Scientist: We start with a 91-residue minibinder against dihydrofolate reductase.

Target: MILSLIAAVDDSLGLGFENDLLWKNKEDLAFFKQHTNNKVCIMGRKTYESIGSPLKGRINIVLTSDKTYNPHPNALVRHNLSEVLHEFRNVPELVCIGGEQLYTTLLPLADRLYLTKVHHTFSQVDTHFPTIDEDEWSEYFYKQGTEKSKYKYTFHVYSRKAN

Starting binder: NYYDDGEEMTEEERRESIRAWARWVIAGDLGKDLSLVKAIFGNFAPDASEEDIEEAAERFQRRLAADDGTEEEKIERAEELLYEILEELKQ

Predicted starting complex, target first:
């Protein structure tokens, strides 16, 4: 199984503010769909509630300690991360789509990063992506954003280095 | 909703997606998890009732459990079965 994280971050690795994205862009949404469609996705409860409904064409796993949480028939609620990793150990790829705590827990285990980098530092940020050790990761995809946007942005895919 | 652009899958995209899910279910031995199988059907047939989704998922599980073929044969039949049940759910 490939464990992947997907996120859009600013220059300071900022993710969001008050349970909302810092930046929204159609090309970024297309990149997100490209790397999550037909895959198993794991997310925290706050991320799920921010999305509002299960992502179509994907398996949606919502991780929460709330044993009574049952937000939608097509959301798979789980309560233990290790049990999820075991349950889905034979799928080709499991993609973490957030939030901050889940990225922080999973980054040491991750094999792949899908990152959109927004070339700006937002002033209001309350969540951050964990620090990425560049010595551990190799970039094998890079693309400049092409849509009209207030800020420049780039797309990156990293794989964890061997050894 | 930002994450839902309202665009429907083309038939080619839908068939490719169904093939991908069938492969994962067989290769990962995931067909025994009713909640997972229900989620697959629900994501492809969002307008189907929860009752119809559960019946579809249970039928899919029974057919997978009865299949004694090779992995490749199971994947091919699972793809066909998933497609057929999803077509029935559209009605």
């Amino acid at each position: 199984m490939i464990l992947s994280l997907i996120a859009a971050v600013d220059d300071s690795l900022g993710l969001g503010f008050e349970n909302d994205l810092l930046w929204k862009n159609k090309e970024d949404l297309a990149f997100f769909k490209q790397h999550t469609n037909n895959k198993v996705c794991i997310m925290g409860r706050k991320t799920y509630e921010s999305i509002g409904s299960p992502l179509k064409g994907r398996i949606n796993i919502v991780l929460t300690s709330d044993k009574t949480y049952n937000p939608h028939p097509n959301a798979l609620v789980r309560h233990n991360l290790s049990e999820v990793l075991h349950e889905f150990r034979n799928v080709p790829e499991l993609v973490c789509i957030g939030g901050e705590q889940l990225y922080t827990t999973l980054l040491p285990l991750a094999d792949r990063l899908y990152l959109t980098k927004v070339h700006h530092t937002f002033s209001q940020v309350d969540t951050h992506f964990p620090t990425i050790d560049e010595d551990e990761w190799s970039e094998y995809f890079y693309k400049q954003g092409t849509e009209k946007s207030k800020y420049k942005y780039t797309f990156h895919v990293y794989s964890r280095k061997a050894n | 909703n930002y994450y839902d652009d309202g665009e429907e899958m083309t038939e080619e995209e839908r068939r490719e997606s169904i093939r991908a899910w069938a492969r994962w279910v067989i290769a990962g031995d995931l067909g025994k998890d009713l909640s997972l199988v229900k989620a697959i059907f629900g994501n492809f047939a969002p307008d189907a009732s929860e009752e119809d989704i559960e019946e579809a998922a249970e039928r899919f599980q029974r057919r997978l459990a009865a299949d004694d073929g090779t992995e490749e044969e199971k994947i091919e039949r699972a793809e066909e079965l998933l497609y057929e049940i999803l077509e029935e759910l559209k009605q």

How does it sit?

Colleague: All structures and binding effects here are computed, not measured. The binder's opening loop lays Tyr2 and Tyr3 on a largely hydrophobic patch, while its Asp4 and Asp5 pair with target Lys56 and Lys33. Its first helix rests around target Asn38, and its second against target Ile59, Leu76 and Phe88.

Scientist: Binder Tyr3 touches target Phe32, Ile51 and Leu55, and second-helix Ser35 grazes target Leu76. How does Y3T with S35Y fare?

Colleague: Worse, by prediction. The pose is too uncertain to assign contacts. Threonine may be too small for that patch, but either mutation could be responsible.

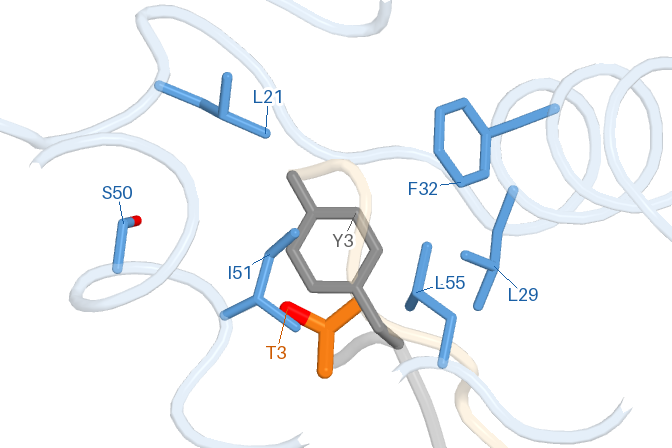
Y3T, old side chain gray and new orange, with target Leu29, Phe32, Ile51 and Leu55 in blue. Throughout, dashed lines are the polar contacts of just the one model drawn; the text counts only contacts that most of the models share.

Scientist: First-helix Trp24 contacts target Asn38, Lys39, Val40 and Pro92; second-helix Ala39 meets target Leu76. Are W24F and A39V likely to make the binder stickier?

Colleague: Yes, stickier in the prediction, so both carry forward. Phe24 keeps target Asn38 and Pro92, Val39 adds target Asn74, and binder Leu30 reaches target Phe88. The helices may settle better, though neither mutation can be credited alone.

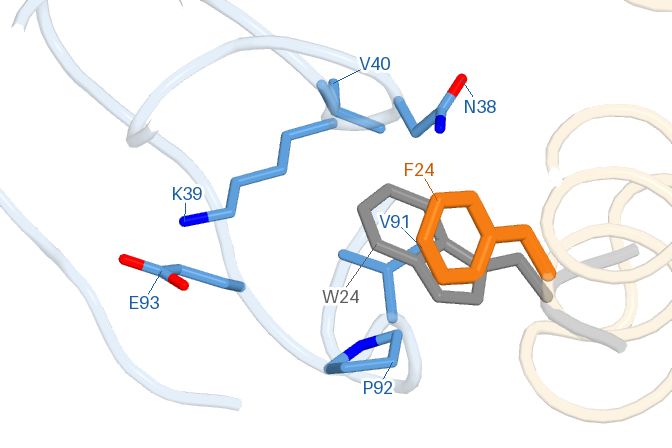
W24F beside target Asn38, Lys39, Val40 and Pro92.

Scientist: Suppose someone swaps in Y3F and I40K, where Tyr3 covers its hydrophobic patch and second-helix Ile40 brushes target Ile59. Is that an upgrade?

Colleague: No, a large predicted downgrade, with no reliable pose. Losing the hydroxyl could matter, as could placing a charge beside a hydrophobic residue.

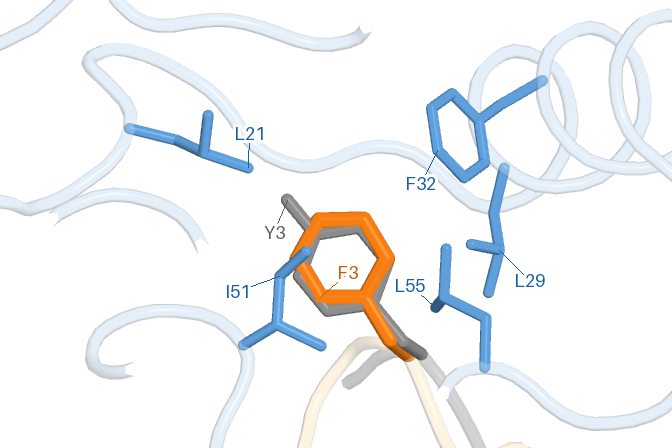
Y3F with target Leu29, Phe32, Ile51 and Leu55.

Scientist: First-helix Ser17 hydrogen-bonds to target Asn38. Would S17A compromise the hold?

Colleague: Yes, the modelled hold loosens. Alanine only skims that asparagine and has no hydroxyl, so the lost hydrogen bond is the likely cost.

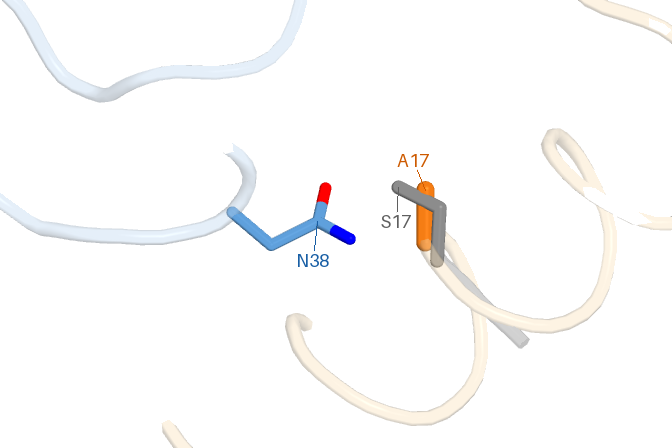
S17A beside target Asn38.

Scientist: Does replacing that serine through S17L improve or spoil binding when paired with G42L, at a second-helix glycine grazing target Asn74?

Colleague: It is predicted to spoil it badly. Leu17 meets target Asn38 and Gly57, and Leu42 meets target Pro73 and Asn74. However, the serine's hydrogen bond goes, and binder Trp21 loses target Asn38 and Lys39. The added bulk may displace more useful contacts.

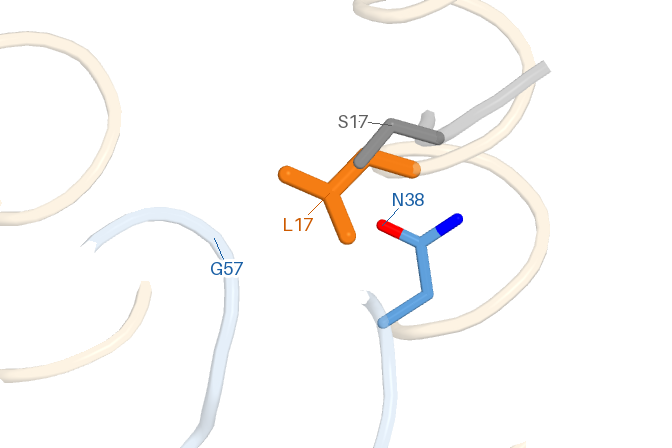
S17L with target Asn38 and Gly57.

Scientist: Binder Asn1 hydrogen-bonds to the backbone of target Ile51, and first-helix Ala27 just reaches target Asn90. Does N1Q with A27H bind less well than the best design so far?

Colleague: Yes, less well, as computed. Gln1 touches that isoleucine without the hydrogen bond, and His27 gains nothing. Perhaps the longer amide overshoots its partner.

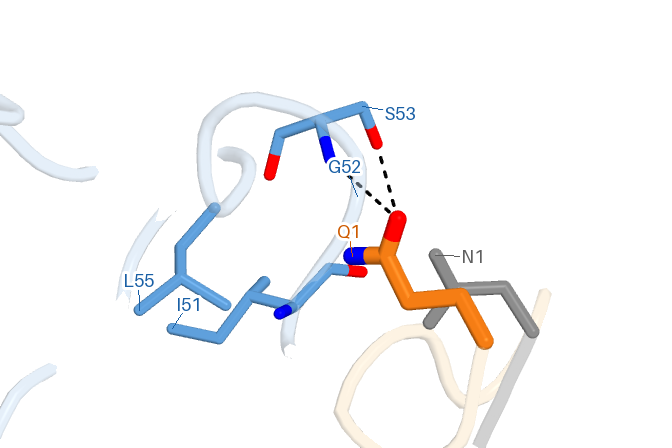
N1Q near target Ile51, Gly52 and Ser53.

Scientist: Binder Trp21 lies against target Asn38, Lys39, Arg58 and Ile59. Asp33, in a binder loop, pairs with target Arg78 but sits near the like-charged Glu87. How does W21Y with D33K fare?

Colleague: It is expected to fare worse. Tyr21 hydrogen-bonds to the target backbone from Gly57 to Ile59 but leaves Asn38 and Lys39, while Lys33 switches to target Glu87. The new polar contacts may not repay the loss of tryptophan's broad face.

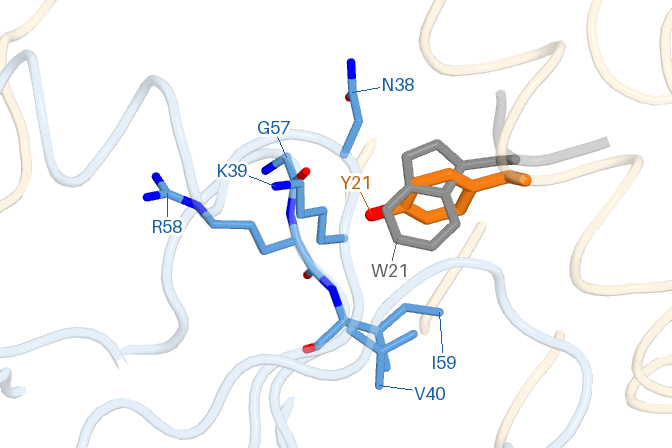
W21Y among target Asn38, Lys39, Gly57, Arg58 and Ile59.

Scientist: Would Y3K and W21D make it stickier, replacing the rings against target Phe32 and Arg58, respectively?

Colleague: No, far less sticky by prediction, and its placement is uncertain. Exchanging two aromatics for charges probably removes too much nonpolar packing.

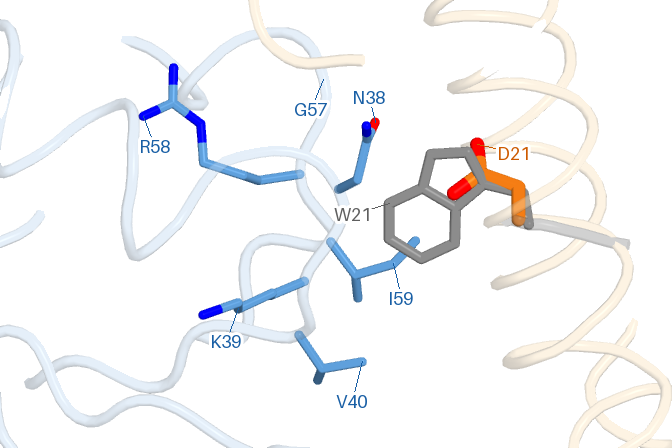
W21D laid onto the earlier design's pose, with target Asn38, Lys39, Arg58 and Ile59.

Scientist: Second-helix Leu36 contacts target Ile59, Leu76 and Phe88, and binder Ile40 brushes that same isoleucine. Would L36K with I40V be an upgrade?

Colleague: No, a steep computed downgrade. Lys36 pairs with target Glu87 and keeps Phe88, but approaches target Arg78, whose salt bridge to binder Asp33 disappears. Val40 remains marginal. Charge repulsion and lost hydrophobic contact are plausible causes.

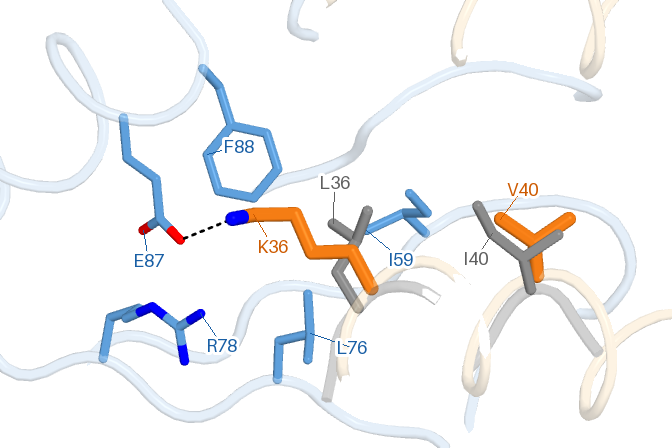
L36K and I40V with target Ile59, Leu76, Arg78, Glu87 and Phe88.

Scientist: Asp29, in a binder loop, has no lasting target contact. Would D29A compromise the hold?

Colleague: Yes, severely, in the prediction. Ala29 has no steady partner either. Binder Leu36 loses target Phe88, and binder Gly42 gains a hydrogen bond to target Asn74, which hardly explains the drop. The aspartate might help shape its loop.

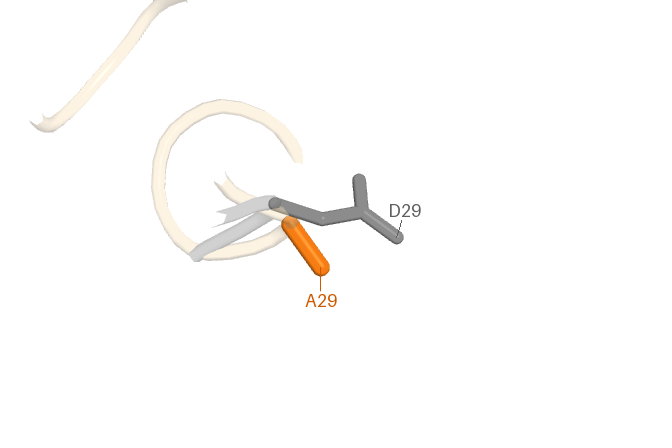
D29A, with no target residue close enough to draw.

Scientist: Binder Tyr2 touches target Leu21, Lys24 and Leu29 and hydrogen-bonds to the Asn25 backbone. Binder Phe24 touches target Asn38 and Pro92. Does Y2F with F24W improve or spoil binding?

Colleague: It tends to spoil predicted binding. Phe2 keeps the packing but loses the hydrogen bond, and Trp24 spreads over target Lys39, Val40 and Val91 through Glu93. The missing hydroxyl or the bulkier ring could be responsible.

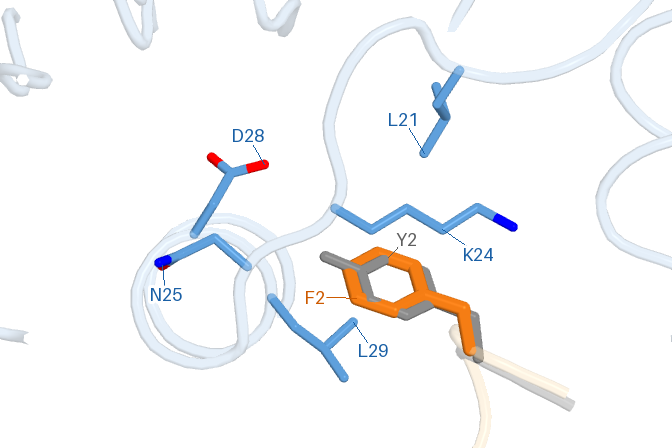
Y2F with target Leu21, Lys24, Asn25 and Leu29.

Scientist: What about F24I alone, replacing that ring on target Asn38 and Pro92? Does it bind less well?

Colleague: No, it is predicted to bind far better, and becomes the best design so far. Ile24 nestles against target Lys39 and Val40. Target Asn38 gains packing from binder Ala20 and a hydrogen bond from binder Trp21. A compact, branched side chain may let the helix seat better than either ring does.

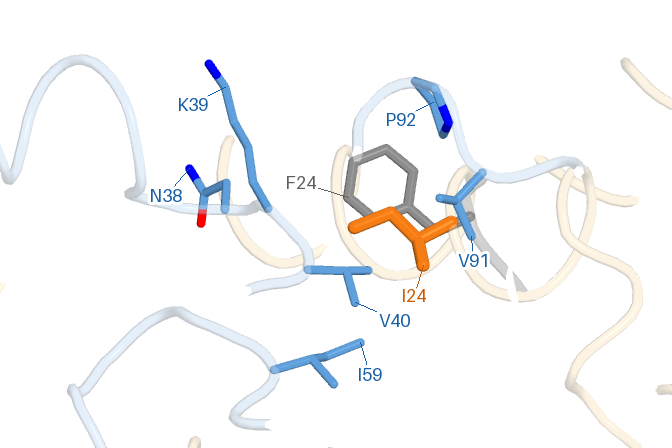
F24I with target Asn38, Lys39, Val40 and Pro92.

Scientist: How does Y2V with D33E fare, changing the tyrosine on target Leu21, Lys24, Asn25 and Leu29, and the aspartate paired with target Arg78?

Colleague: Worse, as modelled. Glu33 preserves the salt bridge, whereas Val2 merely grazes target Leu29. That suggests the lost tyrosine is the main cost.

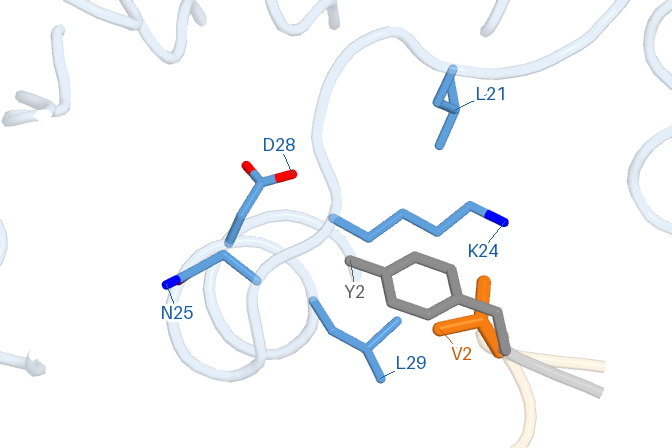
Y2V near target Leu21, Lys24, Asn25 and Leu29.

Scientist: Binder Tyr3 covers target Phe32, Ile51 and Leu55, and binder Gly42 now hydrogen-bonds through its backbone to target Asn74. Are Y3I and G42E likely to add stickiness?

Colleague: No, the design is expected to be less sticky. Glu42 rests against that asparagine, but Ile3 finds no steady partner, and binder Asn1 and Tyr2 lose contacts too. Tyr3 may anchor the whole tip.

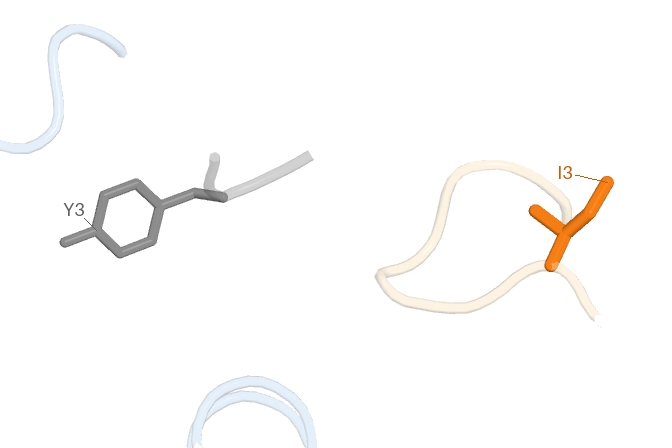
Y3I, with the old binder laid onto the new pose and no target residue close enough to draw.

Scientist: Suppose someone swaps in A27M and L36V. Ala27 skims target Asn90, and Leu36 now touches target Leu76 and Phe88. An upgrade?

Colleague: Yes, a predicted upgrade, and both are kept. Met27 reaches target Pro92, and Val36 retains target Leu76. Binder Ile24 and Ile40 gain packing against target Val91 and Ile59, respectively. Longer reach on one helix and less bulk on the other may together improve the fit.

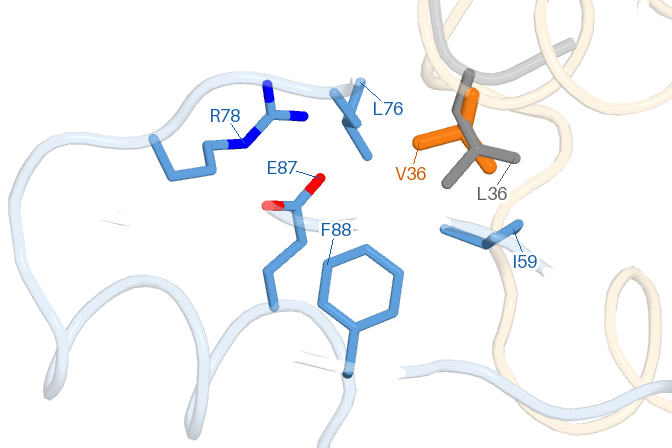
L36V with target Ile59, Leu76 and Phe88.

Scientist: Second-helix Asn43 hydrogen-bonds to the backbone of target Arg58, while binder Asp29 still lacks a steady partner. Would D29A with N43Q compromise the hold?

Colleague: Yes, the computed hold weakens. Gln43 bonds to the backbones of target Gly57 and Arg58, and Ala29 stays off the target. These contacts don't explain the loss, but D29A is suspect, given its result alone.

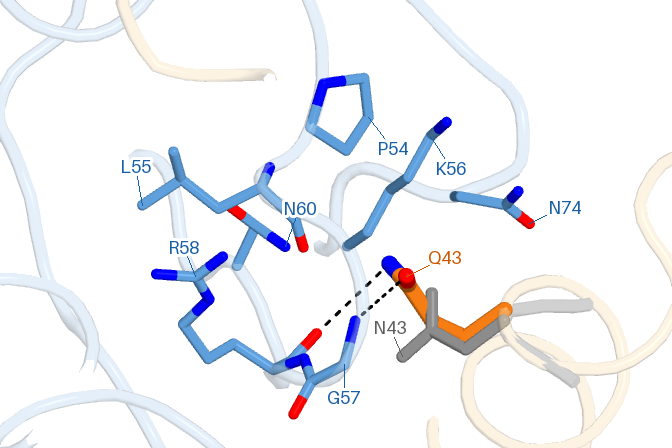
N43Q near target Gly57, Arg58 and Asn74.

Scientist: Which design is best overall?

Colleague: The one carrying W24I, A27M, L36V and A39V. It is predicted to bind far better than the start, with a confidently modelled interface.

Final binder: NYYDDGEEMTEEERRESIRAWARIVIMGDLGKDLSVVKVIFGNFAPDASEEDIEEAAERFQRRLAADDGTEEEKIERAEELLYEILEELKQ

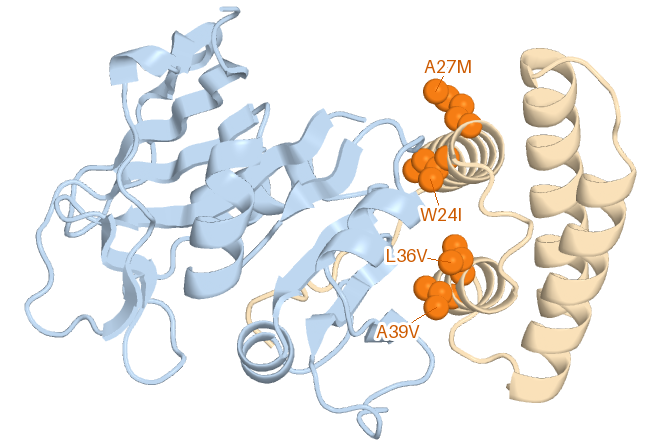
The final complex, target pale blue and binder pale orange, with side chains that differ from the start as orange spheres.

Scientist: So what does this target want from a binder?

Colleague: The predictions favor tyrosines at binder positions 2 and 3, on the patch around target Leu29 and Phe32, and tryptophan at 21, between target Asn38 and Ile59. They favor keeping the binder's hydrogen bonds from Asn1, Ser17 and Asn43. Its Asp4, Asp5 and Asp33 meet positive target charges, although the first two are never varied.

On the binder's helices, the clearest preference is isoleucine over an aromatic at 24. Methionine at 27 and valines at 36 and 39 also appear suitable, though only paired mutations support them. The predictions argue against stripping the aromatic anchors, putting lysine at 36 or 40, or enlarging 17 and 42 together. They also favor keeping binder Asp29, despite its lack of steady target contact.